# An antibody Fv against a bacterial DUF1844 protein

The starting design is an antibody Fv modelled against a bacterial DUF1844 domain-containing protein, where it spans a helical face and an adjoining loop.

Target sequence: MEHNDRNDQLFQGLVFQYQQMTMMALGKISRPEGGIQSNLEEASLYIDLLAMIEEKTRGNLSGPLHRFITQTLQDLRLNFVDETQRARAAANGSPDESDAESGDTPQG

Starting design: VH: EVQLQQSGAEVVRSGASVKLSCTASGFTFSSSYIHWVKQRPEKGLEWIGWINNKGKTIYVPKFQGKATMTADTSSNTAYLQLSSLTSEDTAVYYCNAQKFIFFLLESYWGQGTLVTVSA VL: DIVMTQSQKFMSTSVGDRVSITCKASQNLYGMLAWYQQKPGQSPKLMIYSMIFRYTGVPDRFTGSGSGTDFTLTISNMQSEDLADYFCQQTKLHPWTFGAGTKLELK

Backbone model:
């Protein structure tokens, strides 16, 4: 049981890491070196990778782990749509790029 | 075993400066951030900022000009200098070393240094 | 700055109880929250990071949970060595900020 419990913890951590990478790429949390910077192509790739992980692990997760990865994906997809809509609104109006390139405070 | 050993308690006069140290053993600063945290009983914990192994520093704005963080990688020692001391600087000061390996956190705290500012 | 609120400063409890300590953030943290334990004269000890992950050596009776802005540290089967101050900390945005703490006391 120690190896199974450790694998569950590692899986949770992997999902969380992708969540953090995606949220950094969406400009919603500080990067470790500080600052806020978005990259929607990068965020989309991380969501696709996590979705692939969910698909490849179906039927092999505990109930809580399955809910964790599926709820995480749902939240990330909603955040991606929100940021896509914000980027389109900025492009159609008088866009201000400062929110993507300011805030050089480190996380750490 | 990892330890962060901080310098001893200080009693200093208002207007003076003090330099606190935090020495690591069983651990190197090469991929870590050293954070400094101030604690007063009635004000709780306040993050001062961090210094990395290349000497880059980030300070919370209220500590700009008050605190100066430096590090000596050859001695595995980080320093916090506090200048122009007032009674508001009387506190326990902690160093905290943090390092992530992927999602896994390694976090080590020093024992704290009491600084008492006298009139 | 993100404000962290622990509305209860003190909680009375007994050995064996299930205790829940709450923390509220002024904005969504996306799970970027830590819990610390501190006893008199000691440095803070990390208990939970990233909302749910127990730090090395922390007993499994400590569980973190929450969503968005509302977070809970739960201690099942409370032990005498668990009497301490407990602080939440957000790690989403700089500057990192802490709650004011909740002190567990014996009834």
């Amino acid at each position: 049981m120690e190896h199974n419990d450790r694998n569950d913890q590692l899986f949770q951590g992997l999902v969380f890491q992708y969540q953090q990478m995606t949220m950094m790429a969406l400009g919603k949390i500080s990067r470790p070196e500080g600052g806020i910077q978005s990259n929607l192509e990068e965020a989309s790739l991380y969501i696709d990778l996590l979705a692939m992980i969910e698909e490849k692990t179906r039927g092999n997760l505990s109930g809580p782990l399955h809910r964790f990865i599926t709820q995480t994906l749902q939240d990330l997809r909603l955040n991606f749509v929100d940021e896509t809509q914000r980027a389109r609104a900025a492009a159609n109006g008088s866009p201000d790029e400062s929110d993507a390139e300011s805030g050089d405070t480190p996380q750490g | 075993e990892v330890q962060l050993q901080q310098s001893g308690a200080e009693v200093v006069r208002s207007g003076a400066s003090v330099k606190l140290s935090c020495t690591a053993s069983g651990f190197t600063f090469s991929s870590s951030y050293i954070h400094w945290v101030k604690q007063r009983p009635e004000k709780g914990l306040e993050w001062i900022g961090w210094i990395n192994n290349k000497g880059k520093t980030i300070y919370v704005p209220k500590f700009q000009g008050k605190a100066t963080m430096t590090a000596d990688t050859s001695s595995n020692t980080a320093y916090l200098q506090l200048s122009s001391l007032t009674s508001e600087d009387t506190a326990v000061y902690y160093c905290n070393a943090q390092k992530f390996i992927f999602f896994l956190l390694e976090s080590y705290w020093g024992q704290g240094t009491l600084v008492t500012v006298s009139a | 700055d993100i404000v962290m609120t622990q509305s209860q400063k003190f909680m009375s409890t007994s050995v064996g109880d299930r205790v829940s300590i709450t923390c509220k953030a002024s904005q969504n943290l996306y799970g970027m929250l830590a819990w610390y334990q501190q006893k008199p004269g000691q440095s803070p000890k990390l208990m939970i990071y990233s909302m749910i992950f127990r730090y090395t050596g922390v007993p499994d009776r400590f569980t973190g949970s929450g969503s968005g802005t509302d977070f809970t540290l739960t201690i099942s089967n409370m032990q005498s060595e668990d009497l301490a101050d407990y602080f939440c900390q957000q790690t989403k945005l700089h500057p990192w900020t802490f709650g004011a703490g909740t002190k567990l006391e014996l009834k």

Numbering is sequential along each chain and follows no antibody scheme. Structures and outcomes alike are computed, with each effect inferred by comparing predicted interfaces, so nothing here is measured.

On the target's helix, heavy-chain F102 rests against L14 and Q17, and heavy-chain F103 against L10 and G13. Light-chain S50 and F53 meet target F16, while light-chain Y30 lies against target M23. Light-chain M32, K92 and L93 reach the target's loop at I29 and S30.

## Along the target's loop and helix

Would the heavy-chain Y33->Q variant be predicted to improve on the starting design?

Result: No, it is a lateral change. The CDR-H1 tyrosine only grazes target P32 and E33. Glutamine hydrogen-bonds to the P32 backbone, but may simply be trading a bond with water for one with protein.

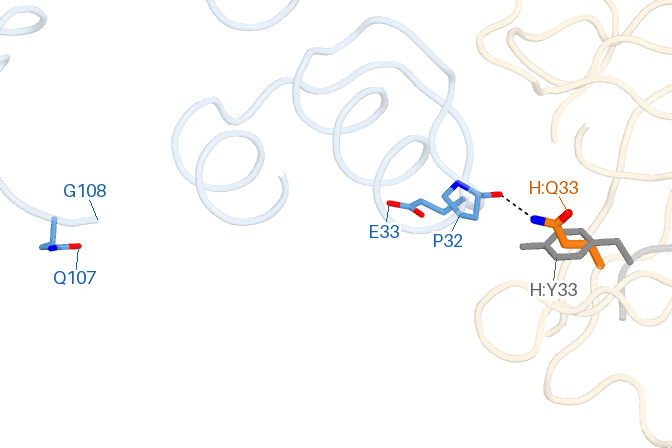
Heavy-chain Y33->Q beside target P32 and E33, with the old side chain gray, the new one orange and target residues blue. The close-ups each come from a single predicted structure, whose polar contacts are dashed; the text counts only contacts that most of the models share.

Would heavy-chain F103->W change the predicted binding?

Result: No, essentially not. The larger CDR-H3 ring keeps target L10 and G13, adds L14 and Q17, and bonds to Q17 through its backbone. Light-chain F53 loses target Q12, which may offset the gain.

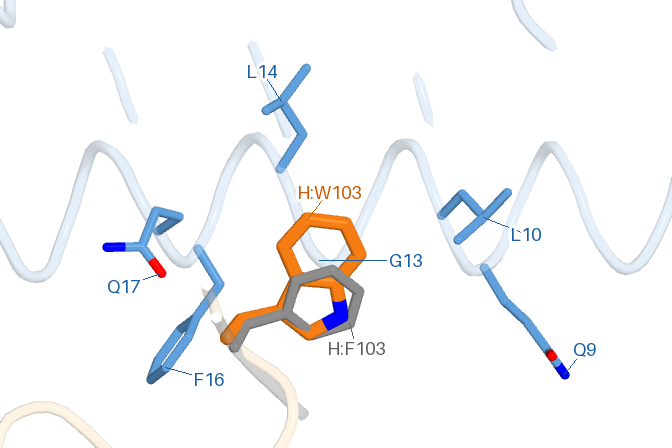
Heavy-chain F103->W with target L10, G13, L14 and Q17.

Does light-chain K92->R help or harm predicted binding?

Result: It helps, and the variant becomes the running best. Both residues join CDR-L3 to target S30, backbone to backbone. Arginine also lies against target I29 and hydrogen-bonds to the K28 backbone. Its longer reach plausibly explains the gain, at least in this setting.

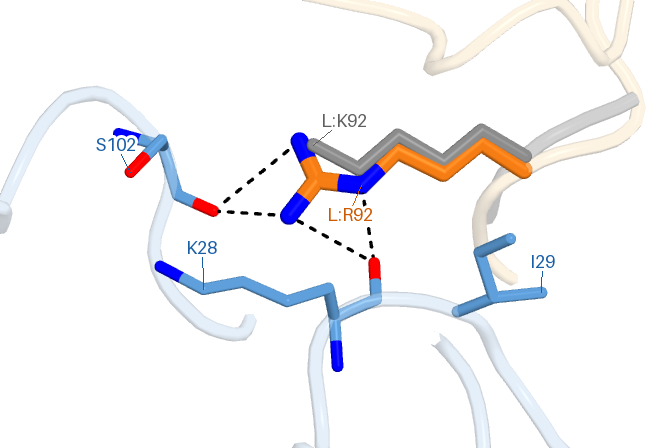
Light-chain K92->R beside target K28 and I29.

Would swapping the running best for the light-chain Y30->V variant be a predicted improvement?

Result: No, a large setback. The CDR-L1 tyrosine covers target M23 and K28, and its backbone bonds to Q19. With valine, the Fv cannot be placed with confidence, so its contacts are unknown. A short side chain probably cannot bridge helix and loop.

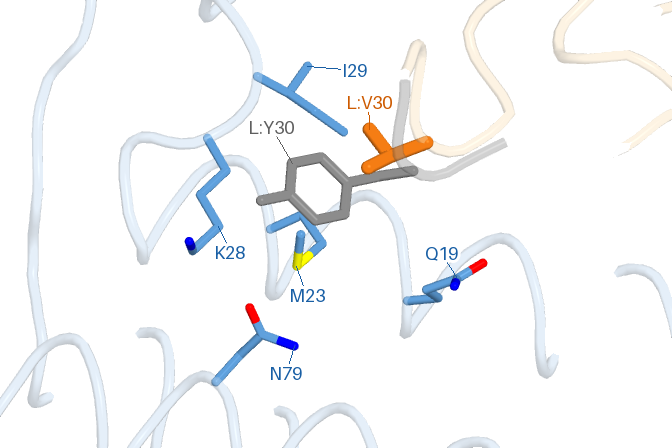
Light-chain Y30->V with target Q19, M23, K28 and I29.

Would light-chain S50->W leave the Fv binding any differently in the model?

Result: No, much the same. This CDR-L2 serine already touches target F16. Tryptophan adds target Q20, and heavy-chain F103 gains target L14, yet the extra contact brings no clear benefit.

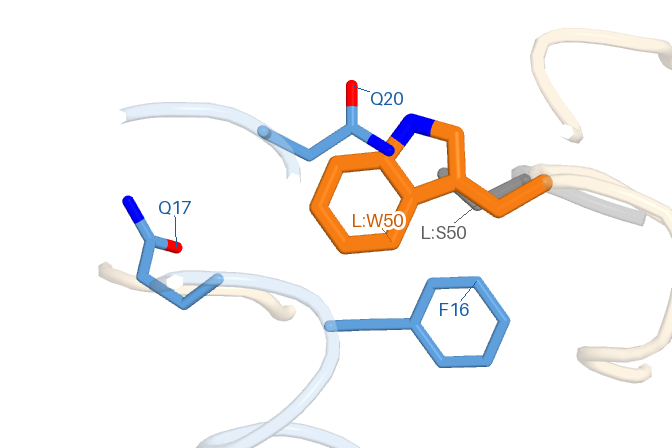
Light-chain S50->W near target F16, Q17 and Q20.

## Around the target's loop

Is light-chain L93->G expected to help or harm binding?

Result: It harms. The CDR-L3 leucine sits against target I29, whereas glycine only brushes S30. Light-chain H94 also loses its packing and backbone bond with target S30, and heavy-chain K56 its bond to the target E33 backbone. Removing a hydrophobic support and adding flexibility probably loosens the hold on the loop.

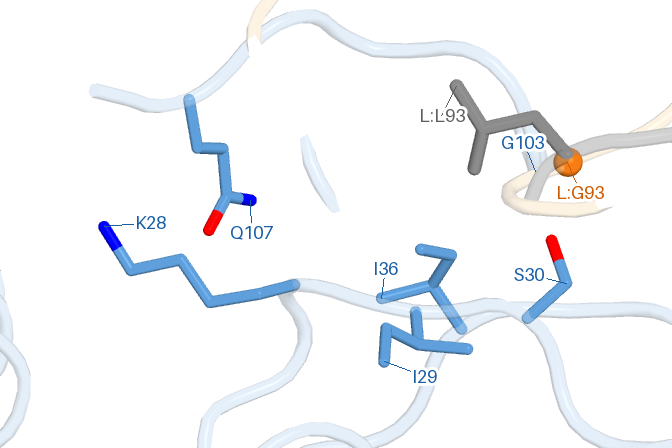
Light-chain L93->G near target K28, I29 and S30.

Would the heavy-chain W50->M variant be predicted to outdo the running best?

Result: Yes, an improvement, and it is carried forward. Both side chains meet target E33 from CDR-H2, but with methionine, heavy-chain Y33 also settles against E33. The slimmer, flexible side chain may let the loop fit more closely.

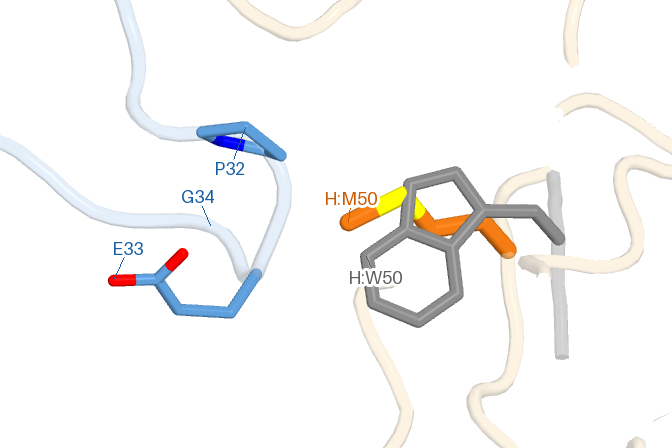
Heavy-chain W50->M beside target P32, E33 and G34.

Would light-chain R92->L alter the predicted strength of binding?

Result: Yes, it is weaker. Leucine keeps the contact with target I29 and the backbone bond to S30, but its side chain cannot bond to target K28. Light-chain Y30 loses K28 too. The position seems to suit a long, positively charged side chain better than a branched, nonpolar one.

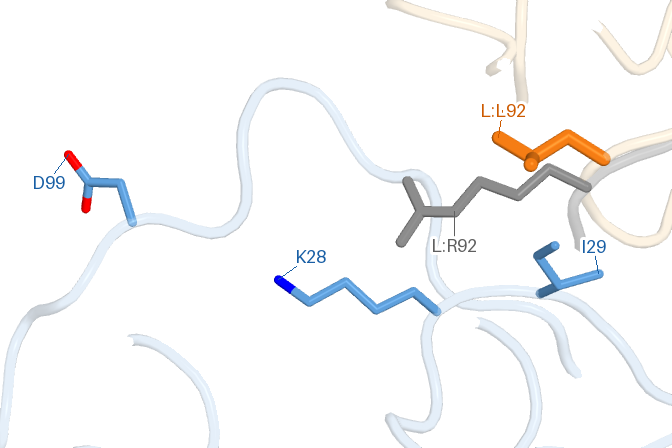
Light-chain R92->L beside target K28 and I29.

In the prediction, does light-chain F53->M/R92->K help or harm?

Result: It harms. The CDR-L2 phenylalanine covers target Q12, G13 and F16, while methionine retains only G13. Lysine lacks arginine's bond to target K28. Heavy-chain F103 gains target L14 but loses its backbone bond to Q17, and light-chain S50 gains a bond to target Q20. This variant cannot separate the two replacements' effects.

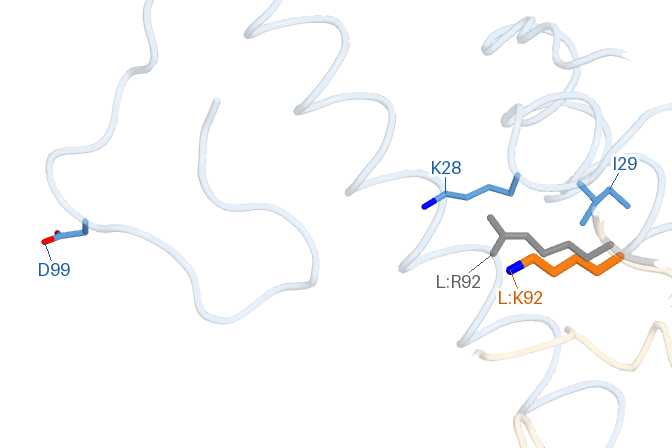
The light-chain R92->K replacement beside target K28 and I29.

## The helical face and its surroundings

Would heavy-chain Y33->V/F103->W be a predicted step up from the running best?

Result: Yes, and both replacements are kept. Valine only skims target P32 and E33, where tyrosine sat snugly. Nearby, heavy-chain N52 gains target E33, M50 gains target G34, and K56 bonds to the G34 backbone. Tryptophan adds target L14, as heavy-chain F102 withdraws from L14 and Q17. Tryptophan alone was neutral in an earlier design and valine is never tested alone, so the credit belongs to the pair.

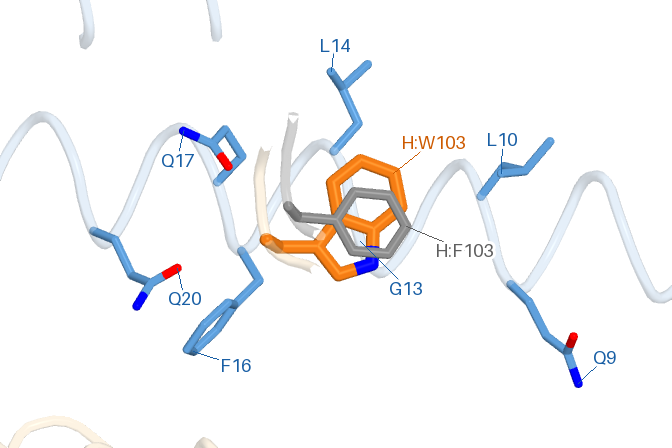
The heavy-chain F103->W replacement with target L10, G13, L14 and Q17.

Would light-chain G31->L make the modelled binding any different?

Result: No, essentially no different. The CDR-L1 glycine has no consistent target contact, whereas leucine reaches target F16. The Fv shifts, and light-chain Y30 gains a backbone bond to target Q19, without a net advantage.

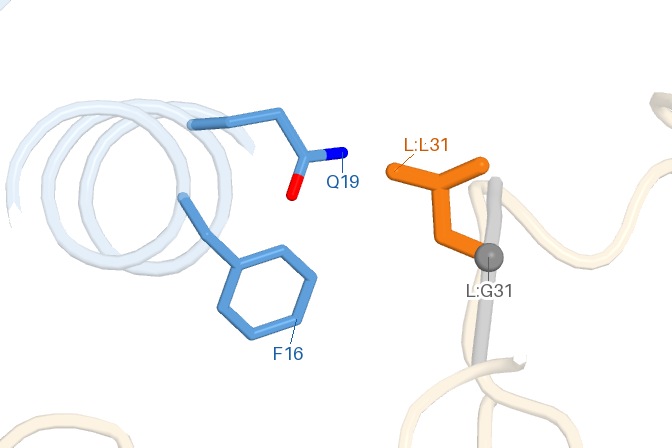
Light-chain G31->L near target F16 and Q19.

Does heavy-chain F102->N help or harm the computed binding?

Result: It harms. Either residue just grazes target Q17, but with asparagine, neighbouring heavy-chain W103 loses target L14 and its backbone bond to Q17. The phenylalanine may act indirectly, bracing CDR-H3 in a way a small polar residue cannot.

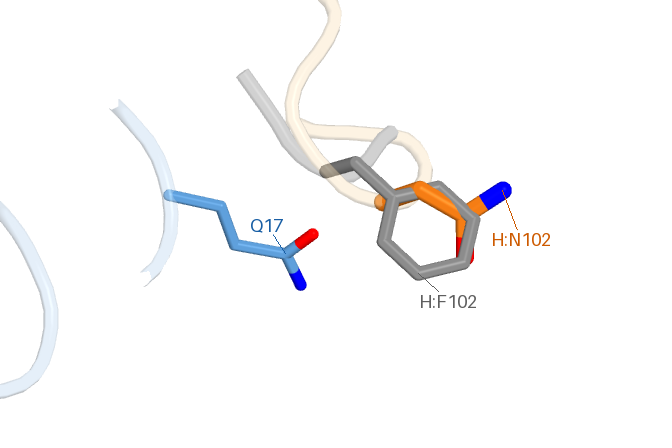
Heavy-chain F102->N beside target Q17.

Would moving to the light-chain I52->G variant improve predicted binding?

Result: No, a major setback. Isoleucine contacts target Q12, and glycine makes no lasting contact. The Fv changes position, with light-chain Y30 losing target I29 and light-chain F53 losing target G13. Isoleucine probably helps hold CDR-L2 in shape as well as touching the helix.

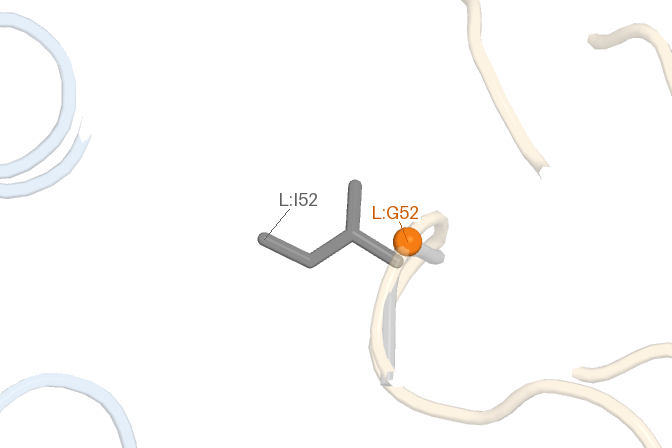
Light-chain I52->G, with the old binder laid onto the new pose and no target residue close enough to draw.

Would heavy-chain T57->S/W103->I be expected to bind differently from the running best?

Result: Yes, more weakly. Neither residue at CDR-H2 position 57 steadily touches the target. Isoleucine keeps only target Q17, giving up L10, G13, L14 and the backbone bond. The Fv shifts, and target F16 passes from light-chain S50 to M51 and I52. Losing the broad ring is the likelier cause, though it is not isolated.

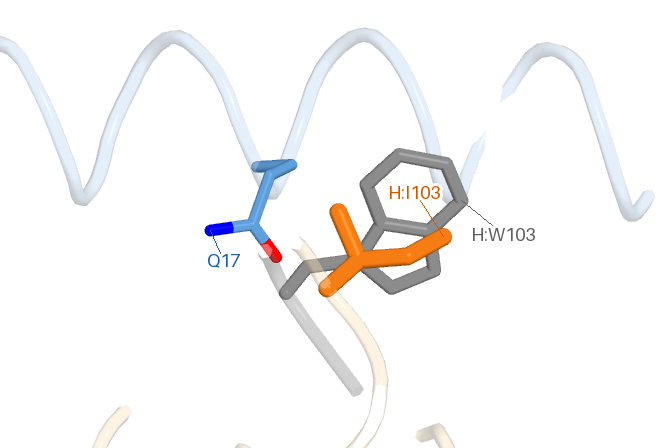
The heavy-chain W103->I replacement near target Q17, with the old binder laid onto the new pose.

## The light-chain loops and CDR-H2

Is light-chain R92->K on its own predicted to help or harm?

Result: Neither, really. Lysine keeps target I29 and the backbone bond to S30, but drops the bond to K28. Light-chain Y30 exchanges target K28 and I29 for a hydrogen bond to N79, which may compensate. Arginine's earlier edge thus seems to depend on context. This also points to light-chain F53->M as the trouble in the earlier pair, although the surrounding design differs.

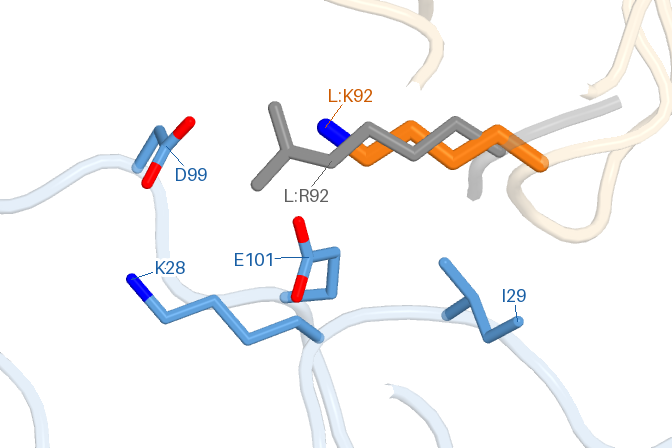
Light-chain R92->K beside target K28 and I29.

Would heavy-chain G55->D with light-chain S50->N (G55->D/S50->N) be a predicted improvement?

Result: No, a sideways move. Neither glycine nor aspartate at this CDR-H2 position holds a target contact, and asparagine meets target F16 just as serine does. Together with the tryptophan variant, this suggests light-chain position 50 is tolerant.

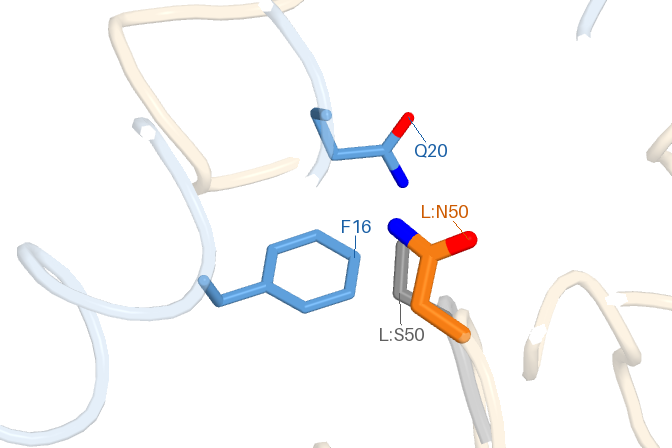
The light-chain S50->N replacement near target F16 and Q20.

Would light-chain Y30->S change how strongly the Fv is predicted to bind?

Result: Yes, it is far weaker. Tyrosine spans target M23, K28 and I29. Serine offers only a backbone bond to target Q19, and the Fv shifts. Since valine also fares badly, the large ring seems to be what matters.

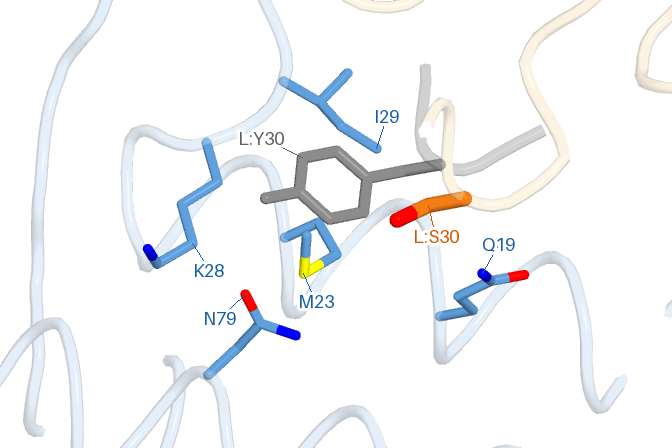
Light-chain Y30->S with target Q19, M23, K28 and I29.

## The resulting complex

The best design overall carries heavy-chain Y33->V/W50->M/F103->W and light-chain K92->R. Its modelled interface is confident, and it is predicted to bind far better than the start.

Final design: VH: EVQLQQSGAEVVRSGASVKLSCTASGFTFSSSVIHWVKQRPEKGLEWIGMINNKGKTIYVPKFQGKATMTADTSSNTAYLQLSSLTSEDTAVYYCNAQKFIFWLLESYWGQGTLVTVSA VL: DIVMTQSQKFMSTSVGDRVSITCKASQNLYGMLAWYQQKPGQSPKLMIYSMIFRYTGVPDRFTGSGSGTDFTLTISNMQSEDLADYFCQQTRLHPWTFGAGTKLELK

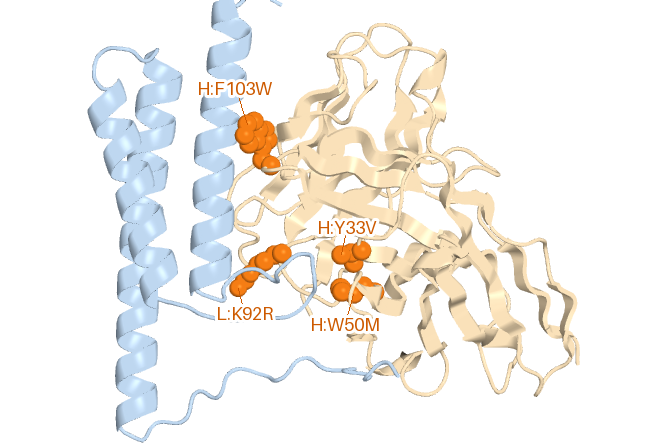
The whole final complex, with the target pale blue, the binder pale orange and side chains that differ from the start as orange spheres.

## What this target wants from a binder

The predictions favor holding the helix and loop together. On the helix, they favor a broad aromatic at heavy-chain 103 over target L10, G13, L14 and Q17, supported by phenylalanine at heavy-chain 102. They also favor keeping light-chain I52 against target Q12 and, less certainly, light-chain F53 over target G13 and F16. Light-chain 30 appears to need a large ring bridging target M23, K28 and I29.

At the loop, they favor hydrophobic leucine at light-chain 93 against target I29, arginine or lysine at light-chain 92, and backbone bonds to target S30. Near target E33 and G34, methionine is preferred to tryptophan at heavy-chain 50, while valine at heavy-chain 33 is supported only alongside heavy-chain W103.

The predictions argue against small residues at light-chain 30, glycine at light-chain 52 or 93, leucine at light-chain 92 and asparagine at heavy-chain 102. Extra bulk at light-chain 31 or 50 adds contact but no expected gain in binding.